A lysine on one of the target's helices stood out at this site, with a hydrophobic patch on one side and several arginines on the other. The target was an ArsR-type helix-turn-helix protein from Pseudomonadota, possibly just one domain of it, and the binder was a nanobody. All structures and binding effects here were computed, and none was tested experimentally.

Target: MQADPLDTTYRALGDPSRRAMLQHLAHSRSLTVSELAAPLPIALPTVLKHLGVLERAHLVCRKKTGRTVMVTLAPAAMAEAMAWLERTEKFWTSRLDRLAETIPTARSPVLSPPTKESS

Starting nanobody: QVQLVESGGGLVQAGGSLRLSCAASGYLSDDYIVGWFRQAPGKEREGVAAMMLSDGLALYADSVKGRFTISRDKGKNTVYLQMDSLKPEDTATYYCAALEDDYYDDDYDHWGQGTQVTVSS

Folding the sequences together gives this model.
Amino acid sequence: MQADPLDTTYRALGDPSRRAMLQHLAHSRSLTVSELAAPLPIALPTVLKHLGVLERAHLVCRKKTGRTVMVTLAPAAMAEAMAWLERTEKFWTSRLDRLAETIPTARSPVLSPPTKESS
Amino acid sequence: QVQLVESGGGLVQAGGSLRLSCAASGYLSDDYIVGWFRQAPGKEREGVAAMMLSDGLALYADSVKGRFTISRDKGKNTVYLQMDSLKPEDTATYYCAALEDDYYDDDYDHWGQGTQVTVSS
Repeated sequence: MQADPLDTTYRALGDPSRRAMLQHLAHSRSLTVSELAAPLPIALPTVLKHLGVLERAHLVCRKKTGRTVMVTLAPAAMAEAMAWLERTEKFWTSRLDRLAETIPTARSPVLSPPTKESS
Repeated sequence: QVQLVESGGGLVQAGGSLRLSCAASGYLSDDYIVGWFRQAPGKEREGVAAMMLSDGLALYADSVKGRFTISRDKGKNTVYLQMDSLKPEDTATYYCAALEDDYYDDDYDHWGQGTQVTVSS
């Protein structure tokens, strides 16, 4: 079984340089590989390695424009990762809301410490 | 293990050209990224060019862009650095290095011993 696509996405996001590259692309829409590399304090081959990791995770795309290779964000994989986070957050929020509804709310402040639990 | 040997360095006048070779003793699969670095006396080593062997995507330092070209001959298991319009500030020991294109963020695992390039005015 190949790696879970979501796992591949989150592994790609787990490096600060790769996150900086994605953030730079989010602000600038499209950059050459040289422009993407310029603000990074890492060696040129490491920039290429990170680009490869992001590409294999489908977080970025390369587009050839004349003689220049441009890099852009790929929206589909980022959307899937965000959707998973949103579903997970909503699930936990919903369970906490249901737990809050089952805990008795005293009409008066008579609720003592040992009666925090629902009845 | 991959072992790398640089060659092609020498003395050249400003404006001249040299082609450096990085020959690998083990197979350089398409999963490697190869870089050229240089170090002048009293200076830190700097990267000058890199190539993703899977598809030939190359990246250059601003100081050499337009003058240097990295290339690969897969059949000879060799990566080249074509250096044109050489300047005295290009004088340095040149190293090639290979990095496996994987998820681990290690430094370059395989380095050559270097070849001297001297550009006279």

Numbering runs sequentially along each chain, without an antibody scheme. That lysine was K49, and the patch included V33, L44, P45 and L48. The binder initially met the patch with I33 in CDR1, F37 in the framework, and A50, M52, L57 and L59 in CDR2, while CDR3 faced K49 and R56. Each step changed the incumbent, meaning the best design so far, and was judged against it.

## Step 1: D55G/Y108Q

D55G/Y108Q left the predicted hold on the target far looser. Binder D55, in CDR2, had formed a salt bridge with target R62, whereas Y108 in CDR3 had no consistent target contact. The variant could not be placed reliably. Losing the bridge was a plausible cause, but Y108 might have supported its own loop, and the pair could not be separated. The starting design stayed.

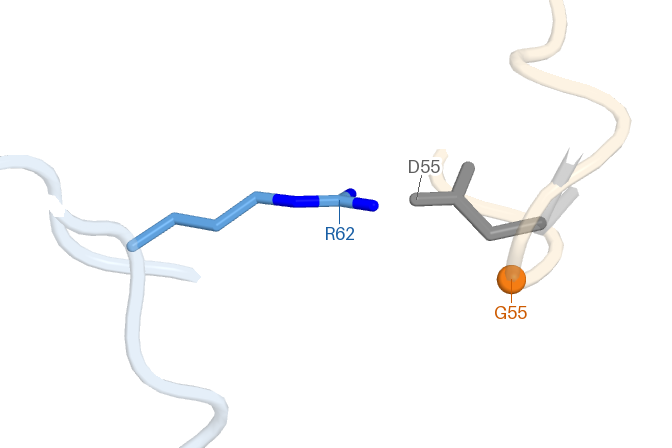
D55G near target R62, with the old side chain in gray, the new in orange and target residues in blue. Each close-up shows one of several predicted models, with close polar atoms joined by dashes; a bond that most other predictions lack is treated as absent in the text.

## Step 2: L99G/D102Y

Per the model, binding after L99G/D102Y moved downward. In CDR3, L99 had rested against target P45 and K49, and D102 had paired with the charge of K49. No dependable binding geometry emerged. Glycine removes a side chain and loosens the backbone, while tyrosine removes a charge, so either could have contributed. Neither was kept.

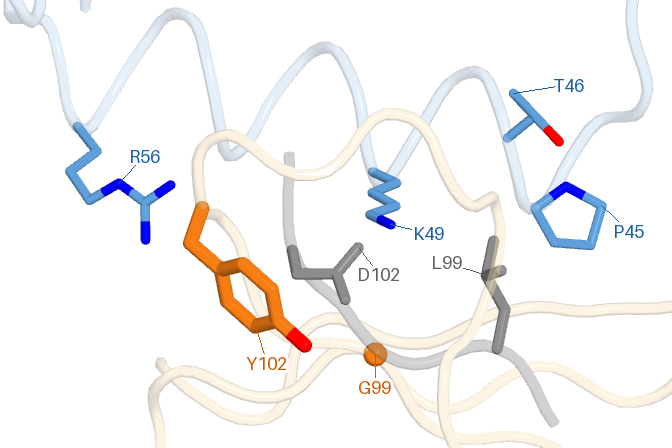
L99G/D102Y with target P45, T46, K49 and R56.

## Step 3: D102E/Y103L

Against the incumbent, D102E/Y103L likely tied on binding. Although it kept the negative charge, binder E102 lost the salt bridge and only brushed target K49, V53 and R56. Next door in CDR3, Y103 had grazed K49, and its replacement leucine settled against V53. A small hydrophobic gain may have offset an electrostatic loss, or neither mattered much. The incumbent stayed.

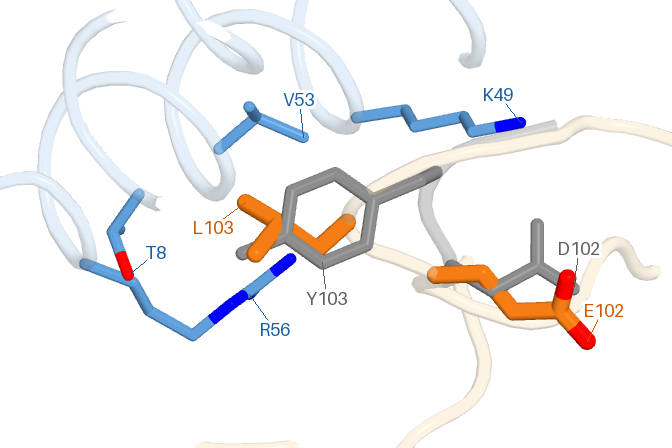
D102E/Y103L with target T8, K49, V53 and R56.

## Step 4: L59W

L59W sharply weakened predicted binding and was discarded. Binder L59 had nestled among target V33, S34, A37, L44, V47 and L48, in the middle of the hydrophobic patch. With tryptophan there, the model found no convincing complex. The large, rigid indole was probably too much for a space that leucine already filled well.

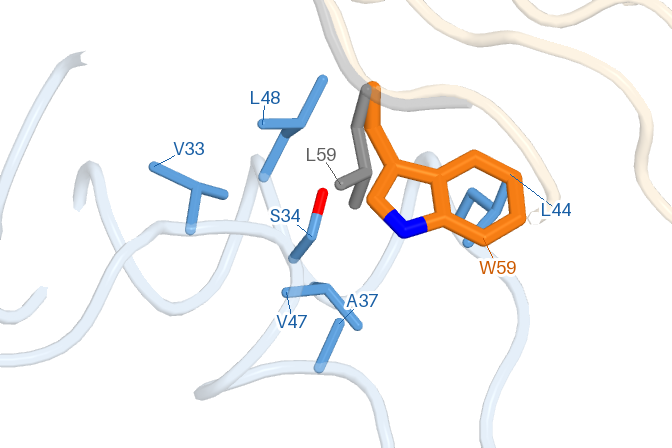
L59W, overlaid on the earlier design's pose, with target V33, S34, A37, L44, V47 and L48.

## Step 5: I33V/L57A

I33V/L57A left the modelled grip about as it was. Binder I33 had touched target P45, L48 and K49, and valine kept only L48 and K49. L57 had lain against V33, L48, R62 and V69, whereas alanine just skimmed L48, R62 and K64.

The binder also shifted. Its A50 lost target L44 and its L59 lost A37 and V47, while D31, M52 and Y103 picked up R56, R62 and R11, respectively. That rearrangement may have compensated for the smaller side chains. Neither change was carried forward.

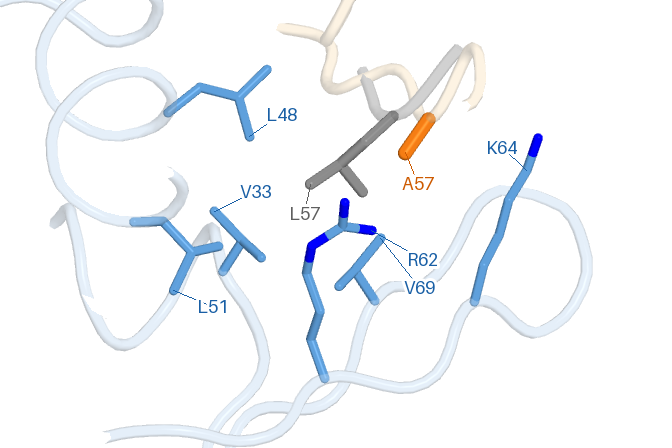
L57A with target V33, L48, L51, R62, K64 and V69.

## Step 6: L99D/D102Y

Computed binding after L99D/D102Y moved neither up nor down, so the incumbent stayed. Binder D99 gave up target P45 but took over the salt bridge to K49. Y102 spread across K49, G52, V53 and R56, hydrogen bonding to R56. Elsewhere, binder D31 gained a salt bridge and backbone hydrogen bond to R56, A50 traded L44 for L48, and I33 and F37 lost P45 and A43, respectively.

This variant differed from step 2 only at position 99, so aspartate served better than glycine alongside Y102, perhaps by supplying K49 with another acidic partner.

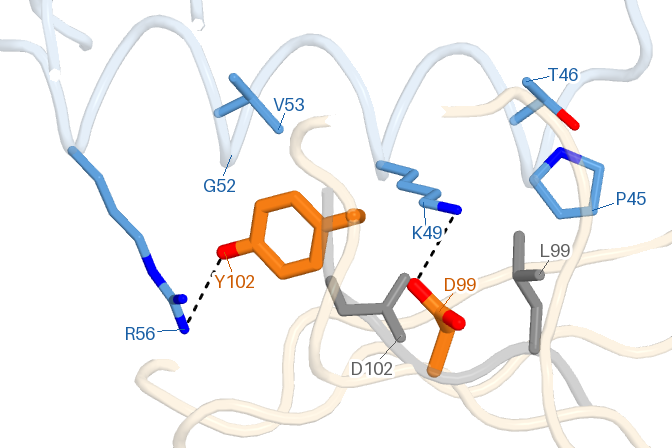
L99D/D102Y with target P45, T46, K49, G52, V53 and R56.

## Step 7: M52R

M52R was predicted to win on binding and became the incumbent. Binder M52 had simply leaned on target L48. Arginine hydrogen bonded to the L48 backbone and formed a salt bridge with E55, and those interactions apparently outweighed sitting near the like charge of R62. Binder E100 also gained a backbone hydrogen bond to K49, Y103 reached R11, and L57 lost R62. The likely lesson was that a largely basic surface can still offer an acid worth pairing with.

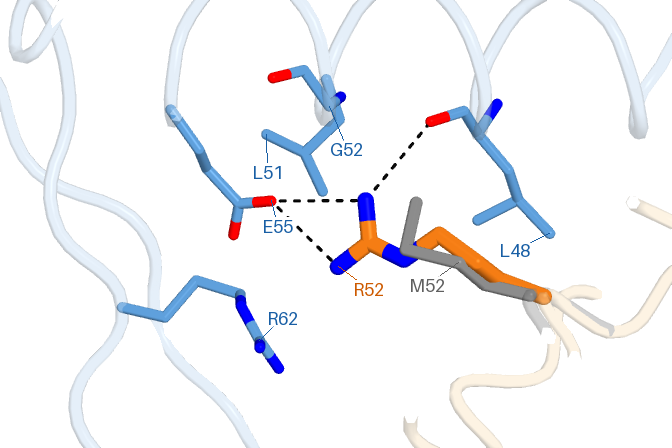
M52R with target L48, L51, G52, E55 and R62.

## Step 8: L57V

L57V weakened binding in the model and was dropped. Binder L57 now touched target V33 and L48, and the shorter, beta-branched valine reached only V33. Losing L48 was a reasonable explanation, though size could not be the whole story: the still smaller alanine had been tolerated in step 5, with a second change and a shifted pose.

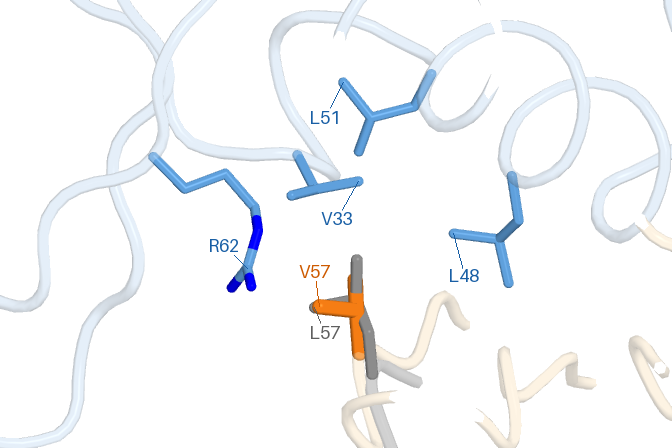
L57V with target V33, L48, L51 and R62.

## Step 9: I33T

With I33T, the expected hold became much looser. Binder I33 had covered target P45, L48 and K49, and the threonine variant had no trustworthy placement. Threonine is roughly the shape of valine, which was tolerated in the step 5 pair, so the likelier problem was putting a hydroxyl against nonpolar surface. Isoleucine stayed.

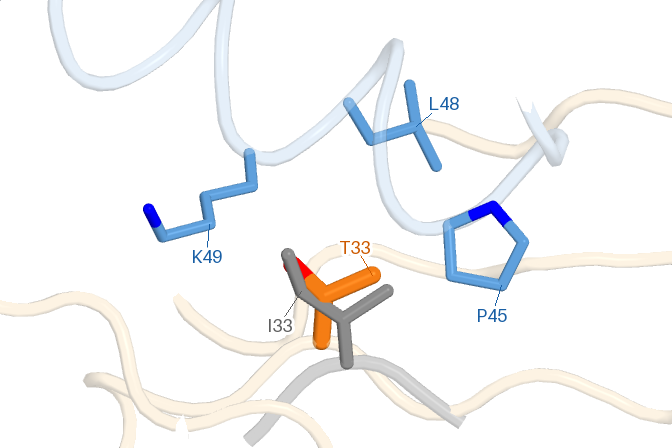
I33T with target P45, L48 and K49.

## Step 10: Y103D

Per the model, Y103D moved binding upward, and it joined M52R in the incumbent. The binder's tyrosine had lain against target R11 and V53. Aspartate gave up both and formed a salt bridge with R56, which binder D101 also engaged. Charge complementarity seemed more valuable at this position than the ring's surface contact.

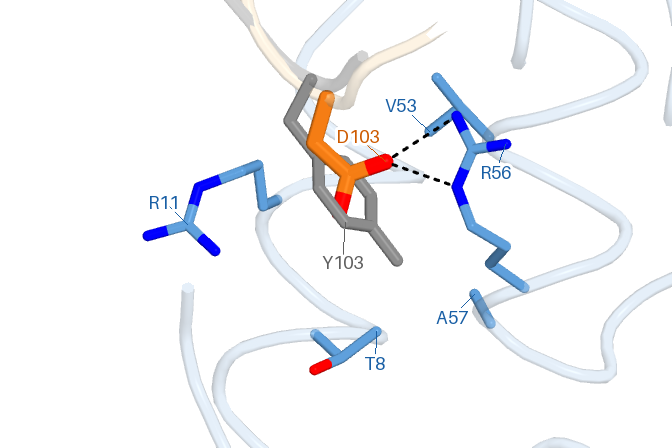
Y103D with target T8, R11, V53, R56 and A57.

## Step 11: D102L

Against the incumbent, D102L likely lost on binding and was not kept. Binder D102 had by now both a salt bridge to target K49 and a backbone hydrogen bond to R56. Leucine kept neither and made only glancing contact with R56. A purely hydrophobic side chain seemed poorly suited to this charged spot.

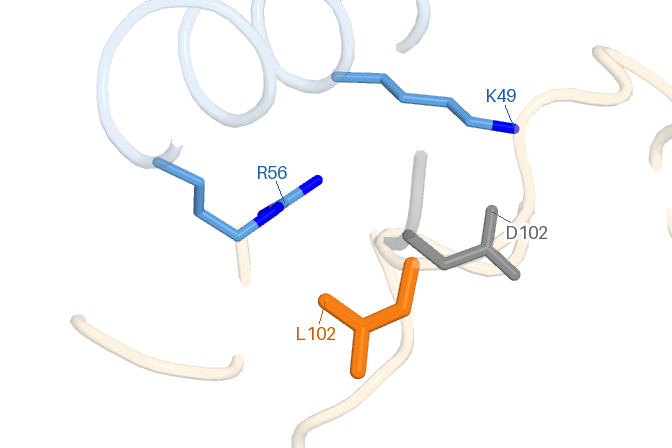
D102L with target K49 and R56.

## Step 12: L57M

L57M had essentially no effect on predicted binding. Methionine preserved the binder's contacts with target V33 and L48 and extended to L51 and R62. Keeping L48 fit the explanation offered for valine, but the extra reach brought no evident benefit, possibly because a flexible side chain costs more to immobilize. Leucine stayed.

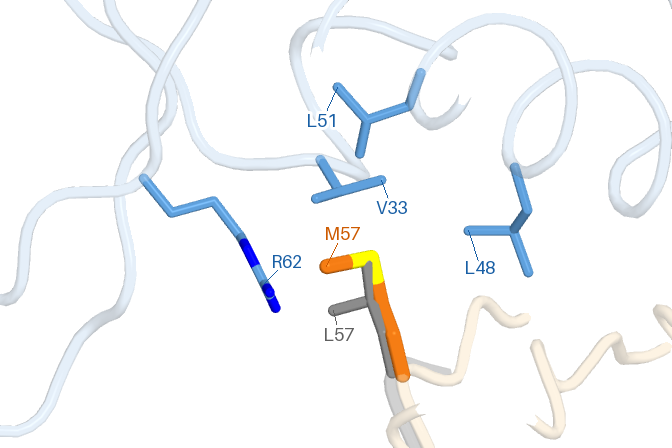
L57M with target V33, L48, L51 and R62.

## Step 13: L59I

L59I left the computed hold roughly unchanged and was not adopted. The binder's isoleucine retained target V33, S34, L44 and L48 while losing A37 and V47. Set beside the tryptophan result, this suggested that the patch could accept different branching at the same volume much more easily than added bulk.

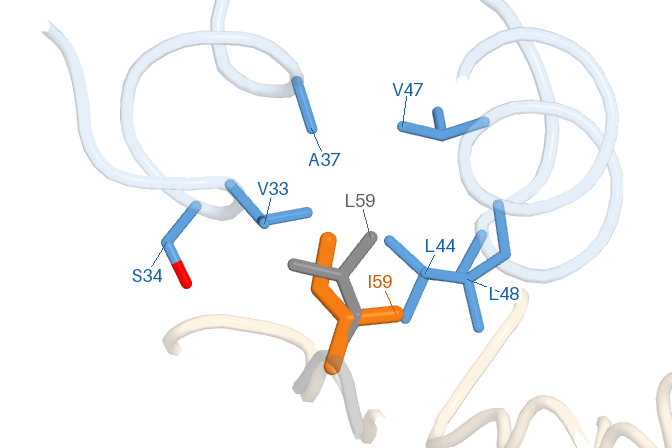
L59I with target V33, S34, A37, L44, V47 and L48.

## Step 14: Y104F/D109F

Modelled binding rose after Y104F/D109F, and both CDR3 changes entered the incumbent. Binder position 104 kept its backbone hydrogen bond to target K49, which did not need the tyrosine hydroxyl. D109 had made no lasting target contact, whereas F109 lay against P45. Aromatic rings often sit favorably on proline, making that an attractive explanation, but this step alone could not assign credit.

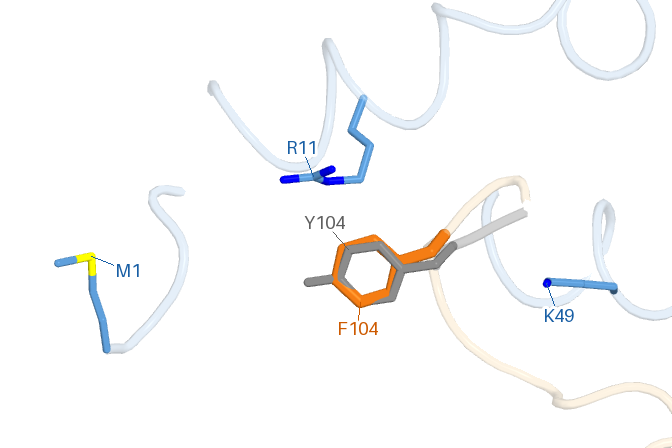
Y104F with target M1, R11 and K49.

## Step 15: D102L

Tried on the updated incumbent, D102L was again predicted to lose on binding. The binder's salt bridge to target K49 and backbone hydrogen bond to R56 both disappeared, leaving faint contacts with K49, V53 and R56. The new phenylalanines had not made leucine acceptable here, and aspartate stayed.

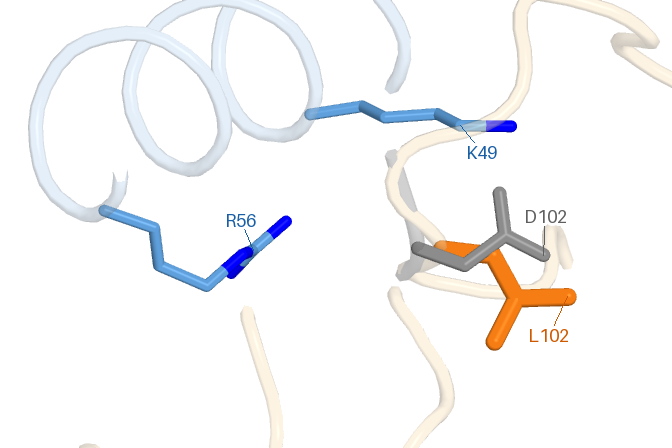
D102L in the updated design, with target K49 and R56.

## Step 16: D102T

D102T made no real difference to expected binding and was not carried forward. The binder's threonine lost the salt bridge to target K49 but preserved the backbone hydrogen bond to R56. Binder E100 also lost its backbone hydrogen bond to K49.

As step 3 had hinted, the salt bridge from position 102 looked dispensable. Leucine's trouble may instead have come from its nonpolar character or a disturbed loop backbone.

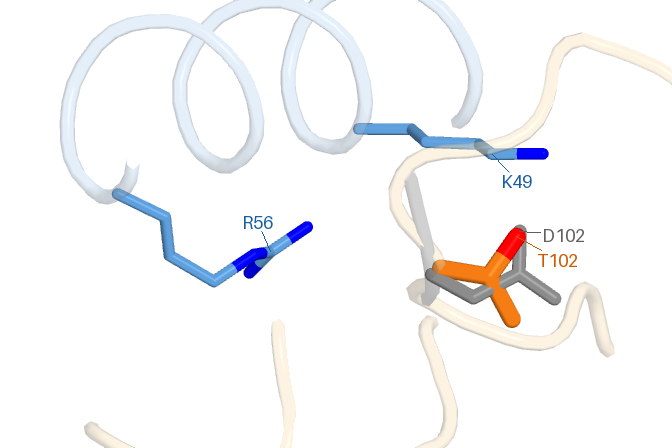
D102T with target K49 and R56.

## Step 17: F104Y

F104Y left the predicted hold where it was, so phenylalanine stayed. The binder's backbone hydrogen bond to target K49 persisted with either ring. Because this reversed half of step 14 without giving back the gain, it pointed to D109F as the useful change, presumably through its contact with P45.

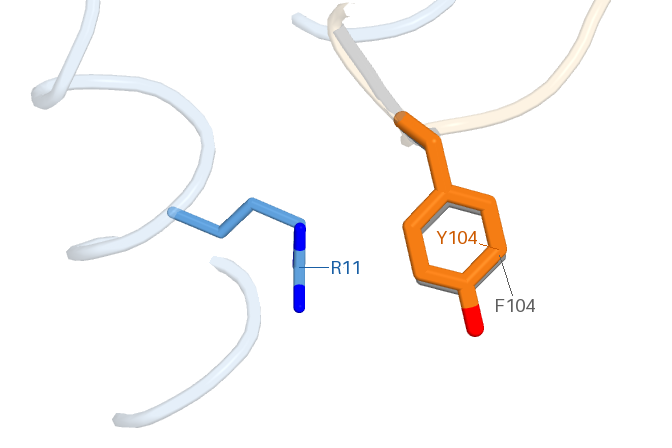
F104Y with target R11.

## The best design and what the target wanted

The best design carried M52R/Y103D/Y104F/D109F. It was predicted to bind far better than the start, with a confidently modelled interface.

Final nanobody: QVQLVESGGGLVQAGGSLRLSCAASGYLSDDYIVGWFRQAPGKEREGVAAMRLSDGLALYADSVKGRFTISRDKGKNTVYLQMDSLKPEDTATYYCAALEDDDFDDDYFHWGQGTQVTVSS

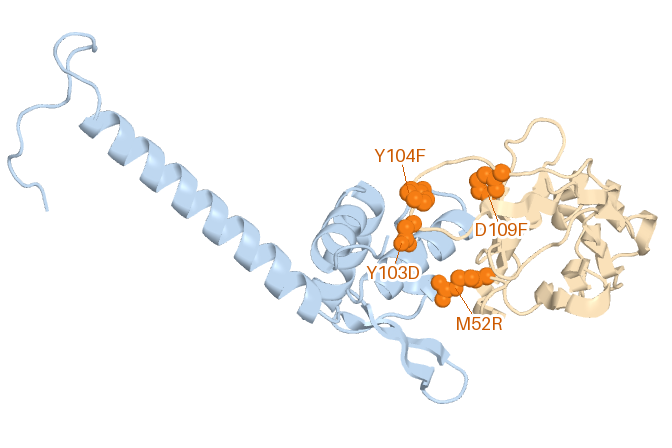
The whole final complex, with the target in pale blue, the binder in pale orange and side chains that differ from the start as orange spheres.

On the hydrophobic patch, the predictions favored medium aliphatic side chains: isoleucine at binder 33, leucine or methionine at 57, and leucine or isoleucine at 59. Target P45 was surrounded by binder I33, F37, A50 and L99, and adding phenylalanine at 109 appeared to help.

Around the patch, they favored matched charges, particularly arginine at binder 52 for target E55 and aspartate at 103 for R56. The modelled interface also paired binder D55 with R62, D101 with R56, D105 with R18, and D102 and D106 with K49, though most of those pairs were never probed individually. Position 102 accepted aspartate or threonine, and 104, which bonded through its backbone, took either phenylalanine or tyrosine.

The changes to avoid, by these predictions, were polar threonine at 33, valine at 57, bulky tryptophan at 59 and leucine at 102, along with the glycine-containing pairs D55G/Y108Q and L99G/D102Y.